Shaping an antibody Fv against a Streptomyces carrier domain

The target, from a Streptomyces carrier domain-containing protein: MTTPDPELLAVVRRHLPELTEDTEITEDSPLAELGLDSMRAVDVLFDIEDTFGVSLPDAALRPDTFNSLGGLRAALEQARVSA

The starting Fv: VH: EVQLVESGGGLVQPGGSLRLSCAASGFSISFRLMHWVRQAPGKGLEWVGWIYPIFGIDDYADSVKGRFTISADTSKNTAYLQMNSLRAEDTAVYYCARDRYLFDYWGQGTLVTVSS VL: DIQMTQSPSSLSASVGDRVTITCRASQDTGTYRAWYQQKPGKAPKLLIYSRDNQESGVPSRFSGSGSGTDFTLTISSLQPEDFATYYCQQYHSSRFTFGQGTKVEIK

The site is mostly helical. It offers nonpolar side chains, including Met39, Val42, Phe46, Pro63 and Phe66, alongside acidic Asp43, Glu49, Asp50 and Asp58 and a loop through Val54, Ser55 and Leu56. Binder residues always carry VH or VL, and unlabelled residues belong to the target. Numbering is sequential along each chain.

All structures and binding changes here are computed predictions, with nothing measured. Each candidate is compared with the parent, the best design so far.

Q: What does VH I57V do?

A: Predicted affinity decreases. In CDR-H2, VH Ile57 rests against Ser38 and Met39, whereas valine only grazes them and Val42. Being a carbon shorter probably leaves it too little reach.

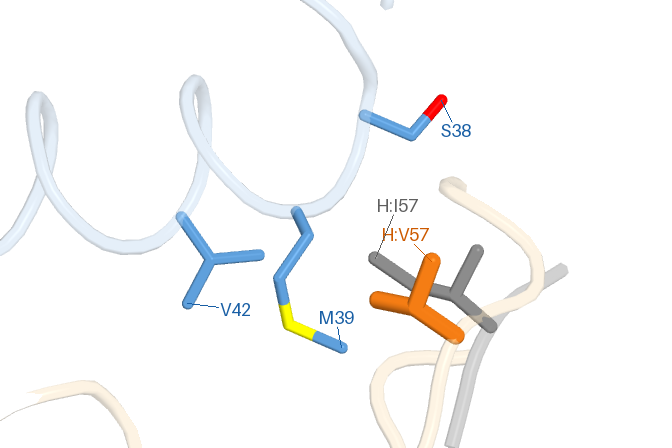
VH I57V beside Ser38, Met39 and Val42, with the old side chain gray, the new one orange and target residues blue. The close-ups each come from a single predicted structure, whose polar contacts are dashed; the description keeps to bonds found in a majority of the models.

Q: How does VH Y52I fare?

A: Predicted affinity decreases sharply. VH Tyr52 lies against Val42 and Leu45 in the parent, but the candidate cannot be placed reliably on the target. A branched side chain may be a poor substitute for the broad ring.

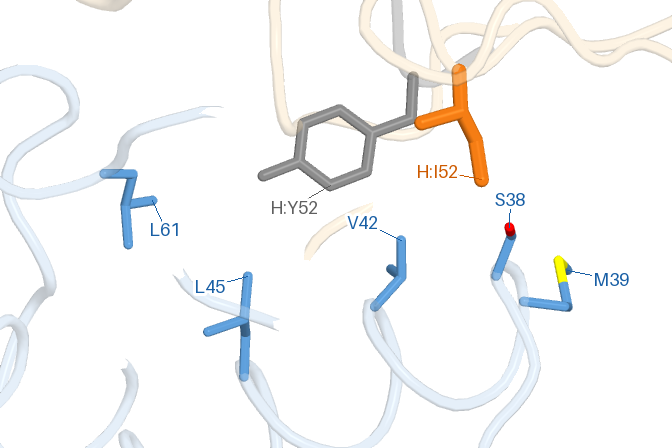
VH Y52I near Val42, Leu45 and Leu61.

Q: What follows from VH F55L + VL Y32K?

A: The pair decreases predicted affinity. VH Phe55 meets Pro63 and Phe66, while leucine only brushes Ser38 and Ala41. VL Tyr32 covers Phe46 and Asp50, while lysine finds no lasting partner. Either lost ring could be responsible.

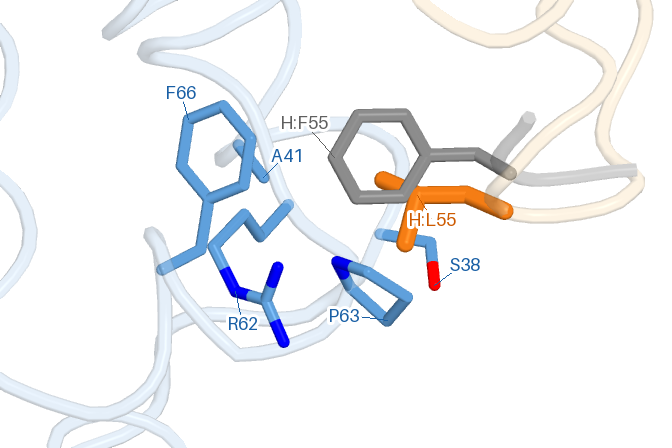
VH F55L among Ser38, Ala41, Pro63 and Phe66.

Q: What about VL S94L?

A: Predicted affinity increases, and this candidate becomes the parent. In CDR-L3, VL Ser94 hydrogen-bonds to Asp43 through its backbone. Leucine instead settles against Val42, Asp43 and Phe46, and VH Phe55 and VH Ile57 also reach Val42. Covering this nonpolar helix face appears to outweigh the losses, which include the bond from VH Arg32 to the Leu56 backbone.

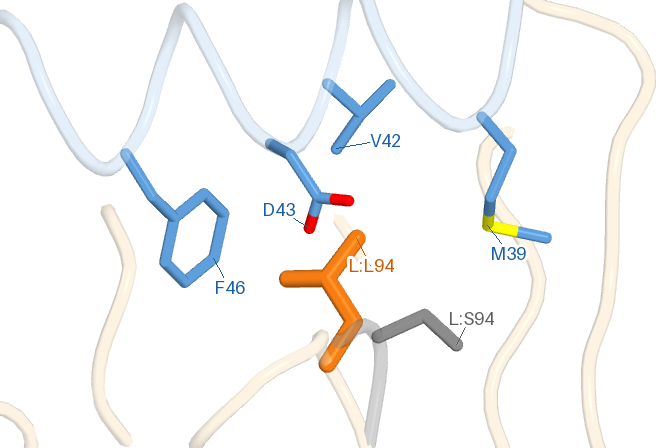
VL S94L with Met39, Val42, Asp43 and Phe46.

Q: How does VH L33I + VH F55R compare?

A: There is a large decrease in predicted affinity. In the parent, VH Leu33 touches Phe46, and VH Phe55 sits among Val42, Leu61, Arg62, Pro63 and Phe66. The candidate has no trustworthy bound structure. Arginine may be unwelcome in a largely nonpolar patch beside Arg62, though altered branching at VH 33 could also matter.

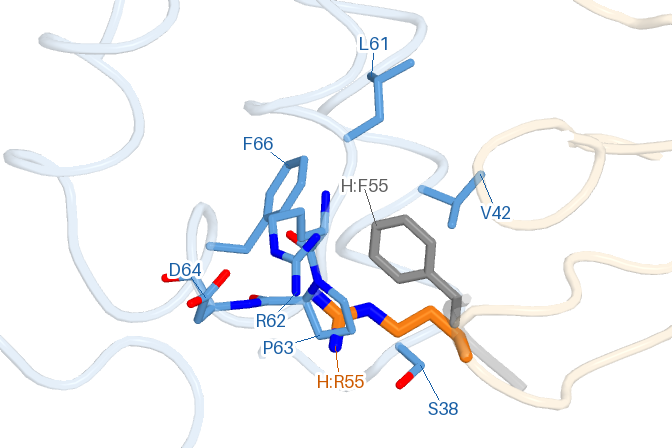
VH F55R, overlaid on the parent's pose, near Val42, Arg62, Pro63 and Phe66.

Q: What happens with VH R32Y + VH L33A + VH D99N + VL L94A?

A: Predicted affinity decreases greatly. VH Tyr32 cannot keep arginine's salt bridge to Asp58. VH Ala33 leaves Phe46, and VH Asn99 only skims it. VL Ala94 keeps Phe46 and bonds to Asp43 through its backbone, but gives up Val42. Lost charge pairing and thinner packing may both contribute.

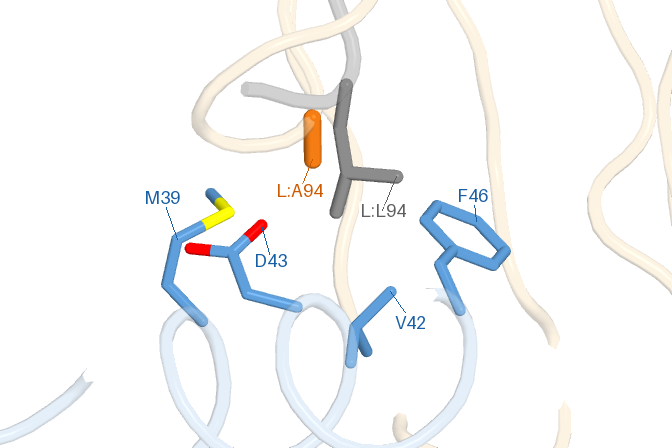
VL L94A beside Val42, Asp43 and Phe46.

Q: What happens with VH F31Y + VH R100H + VH Y101Q + VL Q54L?

A: The set increases predicted affinity, and all four replacements carry forward. In CDR-H3, glancing contacts become hydrogen bonds, from VH His100 to Ser55 and from VH Gln101 to the Val54 backbone. VH Arg32 also bonds to Ser55 and the Leu56 backbone. VH Tyr31 keeps phenylalanine's contacts with Asp58 and Leu61, while VL 54 has no stable contact before or after. Better pairing with the target loop is a plausible cause, but no replacement is tested alone.

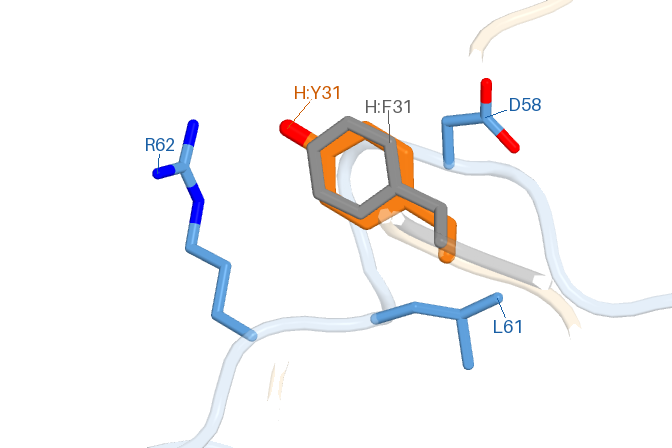
VH F31Y with Asp58, Leu61 and Arg62.

Q: What does VL Y32K + VL R95S do?

A: It decreases predicted affinity. VL Lys32 trades tyrosine's contact with Asp50 for a salt bridge to Asp47, and VL Arg51 stops pressing against Asp50. Neither residue at VL 95 engages the target steadily. The new charge pair may not repay the looser fit around Asp50.

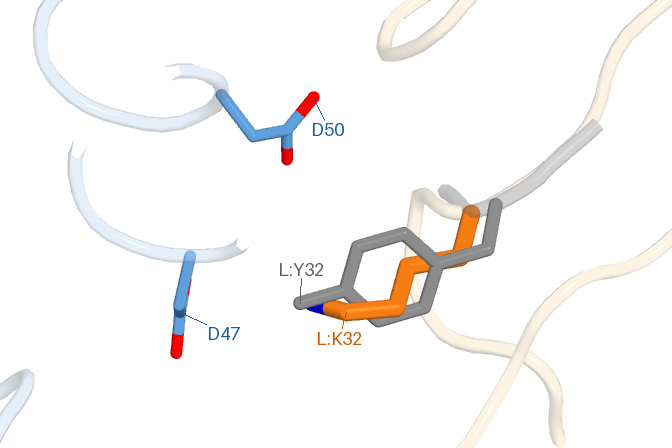
VL Y32K near Asp47 and Asp50.

Q: How does VH F55L + VL Y32V fare?

A: Predicted affinity decreases steeply. VH Phe55 spans Ser38, Ala41, Val42, Pro63 and Phe66, of which leucine retains only Pro63. VL Val32 loses Asp50, and the salt bridge from VL Arg51 to Asp50 disappears too. Separate parts of the interface seem to loosen together.

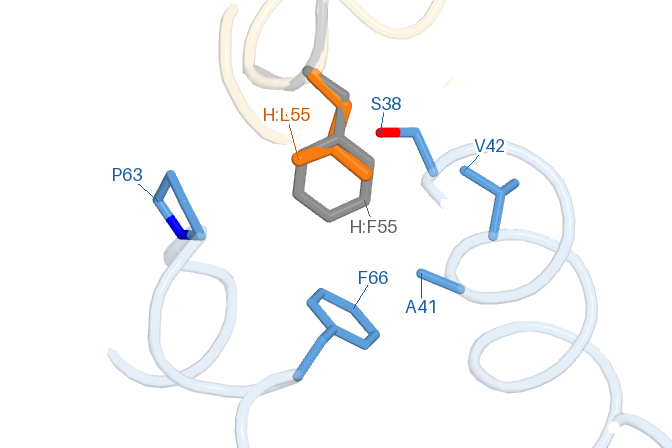
VH F55L with Ser38, Ala41, Val42, Pro63 and Phe66.

Q: What about VH R32K + VH D99E + VL R51K + VL S93G?

A: A large decrease in predicted affinity follows, although every charge is preserved. VH Lys32 pairs with Asp58 in place of arginine's links to Glu49, Ser55 and the Leu56 backbone. VL Lys51 loses the Asp50 salt bridge. VH Glu99 still meets Phe46, and VL 93 remains marginal. Arginine's flat, branched tip may support bonding that lysine cannot reproduce.

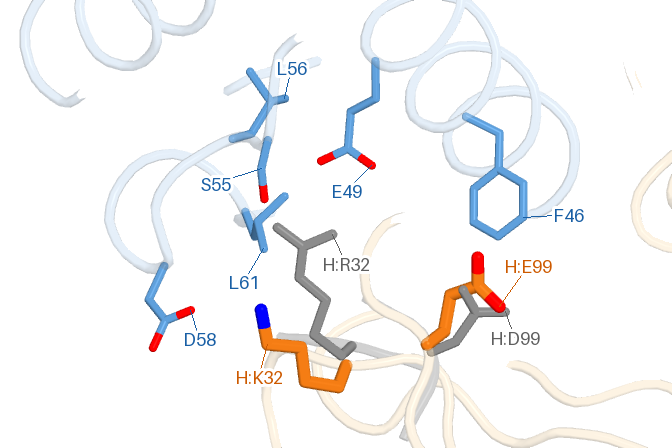
VH R32K + VH D99E among Phe46, Glu49, Ser55, Leu56 and Asp58.

Q: What follows from VL R51S + VL L94S?

A: Predicted affinity decreases. VL Ser51 lacks arginine's reach and charge, and loses Asp50. VL Ser94 hydrogen-bonds to Asp43 and touches Phe46 but no longer covers Val42. This agrees with the earlier preference for leucine, though either replacement may contribute.

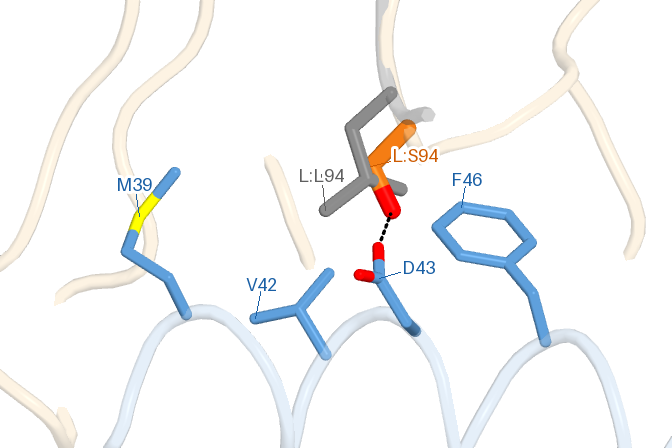
VL L94S near Val42, Asp43 and Phe46.

Q: What does VH L33F do?

A: This replacement alone decreases predicted affinity severely. VH Leu33 sits against Phe46, and with phenylalanine no dependable binding arrangement emerges. The space may be too tight for a ring.

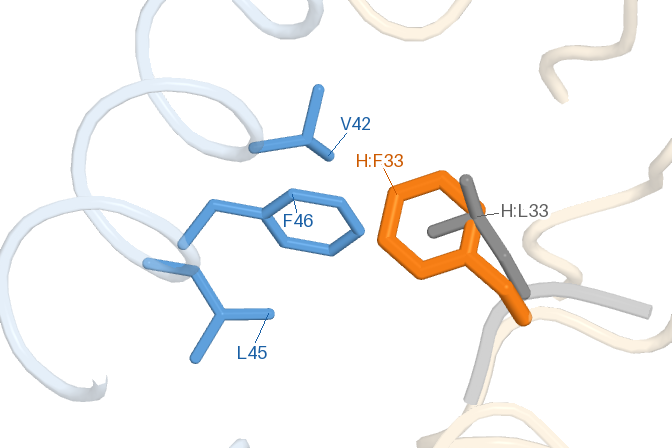
VH L33F beside Val42, Leu45 and Phe46.

Q: How does VH Y52N + VH F55L + VH D58F + VL T31Y compare?

A: Predicted affinity decreases greatly. The parent uses VH Tyr52 against Val42, VH Phe55 across its nonpolar patch and VL Thr31 to hydrogen-bond with Asp50, while VH Asp58 only brushes Met39. The candidate's placement is too uncertain to read new contacts, but the result fits earlier losses when those CDR-H2 rings are replaced.

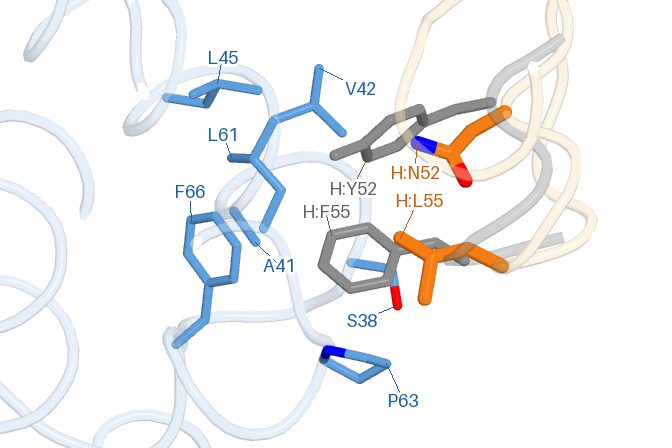
VH Y52N + VH F55L, overlaid on the parent's pose, near Val42, Leu45, Pro63 and Phe66.

Q: What about VH I54W + VL L94Y?

A: The decrease in predicted affinity is large. VH Ile54 meets Pro63 in the parent, and VL Leu94 covers Val42, Asp43 and Phe46. The bulkier rings may crowd these spots, but without a reliable complex, contacts cannot confirm that.

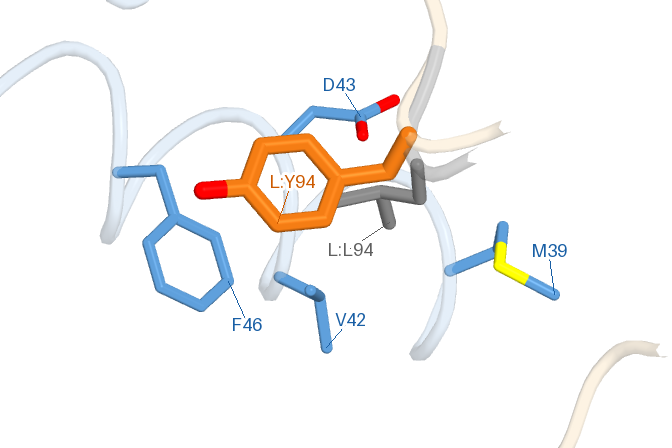
VL L94Y with Met39, Val42, Asp43 and Phe46.

Q: What follows from VH P53S + VH I54V?

A: Predicted affinity increases, making this the parent. VH Val54 keeps isoleucine's contact with Pro63 and adds Arg62, while VL Phe96 regains Phe46. VH 53 has no lasting target contact as either residue. Removing proline may let CDR-H2 settle differently, but the replacements' effects cannot be separated.

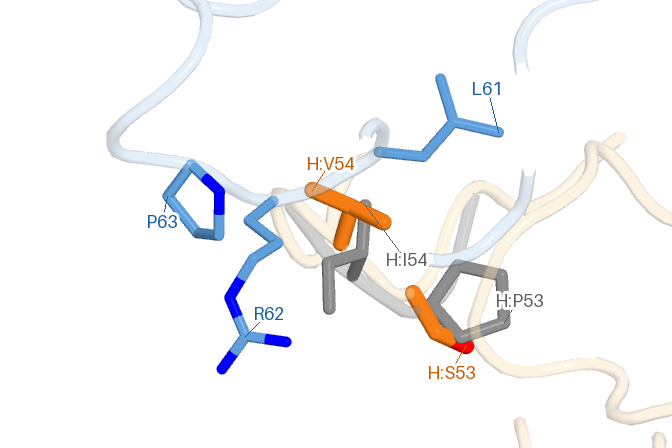
VH P53S + VH I54V beside Leu61, Arg62 and Pro63.

Q: How does VH L33M + VH F55L + VH H100Y + VL Y32K fare?

A: Together they decrease predicted affinity sharply. VH Met33 still meets Phe46, but VH Leu55 keeps only Ser38 from phenylalanine's patch. VH Tyr100 leans on Ser55 without histidine's hydrogen bond, and VL Lys32 leaves Asp50 to graze Phe46 and Asp47. These losses probably add up.

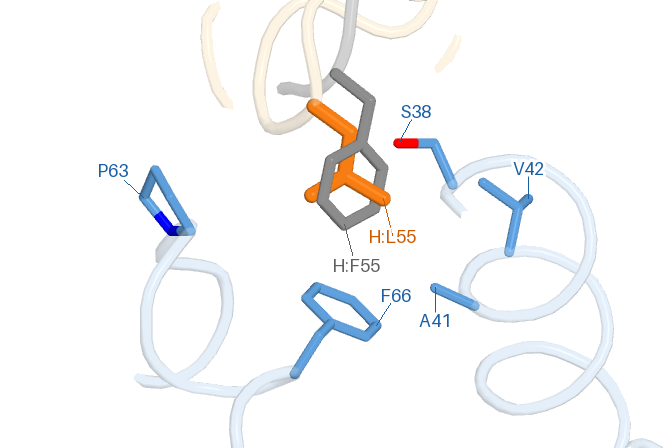
VH F55L near Ser38, Ala41, Val42, Pro63 and Phe66.

Q: What does VL Y91M + VL L94Y do?

A: Predicted affinity decreases greatly. VL Met91 preserves contact with Phe46. VL Tyr94 hydrogen-bonds to Asp43 and the backbones of Met39 and Arg40, but gives up leucine's cover of Val42 and Phe46. VH Phe55 also loses Val42, and VL Phe96 loses Phe46. The added hydrogen bonds apparently do not make up for the lost nonpolar packing.

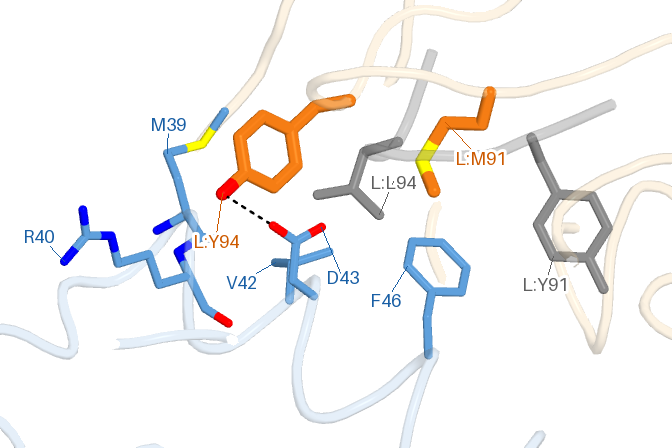
VL Y91M + VL L94Y among Met39, Arg40, Val42, Asp43 and Phe46.

The best design carries VH F31Y + P53S + I54V + R100H + Y101Q and VL Q54L + S94L. Its predicted affinity is far higher than that of the starting Fv, and its interface is modelled with confidence.

Its sequence: VH: EVQLVESGGGLVQPGGSLRLSCAASGFSISYRLMHWVRQAPGKGLEWVGWIYSVFGIDDYADSVKGRFTISADTSKNTAYLQMNSLRAEDTAVYYCARDHQLFDYWGQGTLVTVSS VL: DIQMTQSPSSLSASVGDRVTITCRASQDTGTYRAWYQQKPGKAPKLLIYSRDNLESGVPSRFSGSGSGTDFTLTISSLQPEDFATYYCQQYHSLRFTFGQGTKVEIK

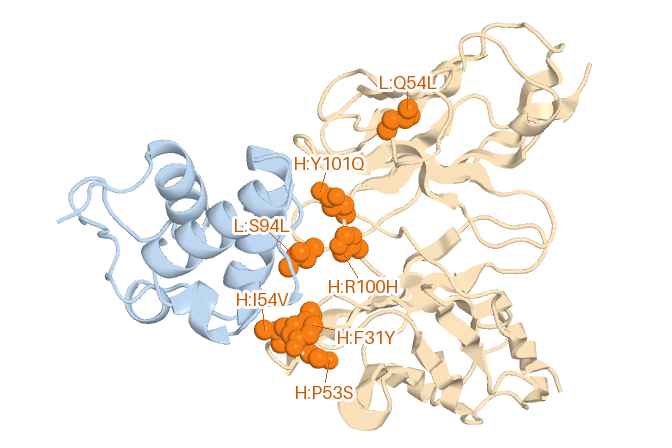
The final complex, with the target pale blue, the binder pale orange and side chains that differ from the start as orange spheres.

The predictions favor closely fitted nonpolar side chains over the target's helices. Single replacements support leucine at VL 94 across Val42 and Phe46, leucine at VH 33 against Phe46, tyrosine at VH 52 against Val42, and isoleucine at VH 57 beside Ser38 and Met39. Combined replacements also point to phenylalanine at VH 55, reaching Pro63 and Phe66, with VH Ser53 and VH Val54 beside it.

On the polar side, where the evidence comes from combinations, the predictions favor VH Arg32, VH His100 and VH Gln101 along Glu49 and the Val54 to Leu56 loop, with VL Arg51 and VL Tyr32 at Asp50. They argue against removing the rings at VH 52 and VH 55, adding rings at VH 33 or VL 94, exchanging the interface arginines for lysine, and gaining a polar bond at the cost of packing over Val42 and Phe46.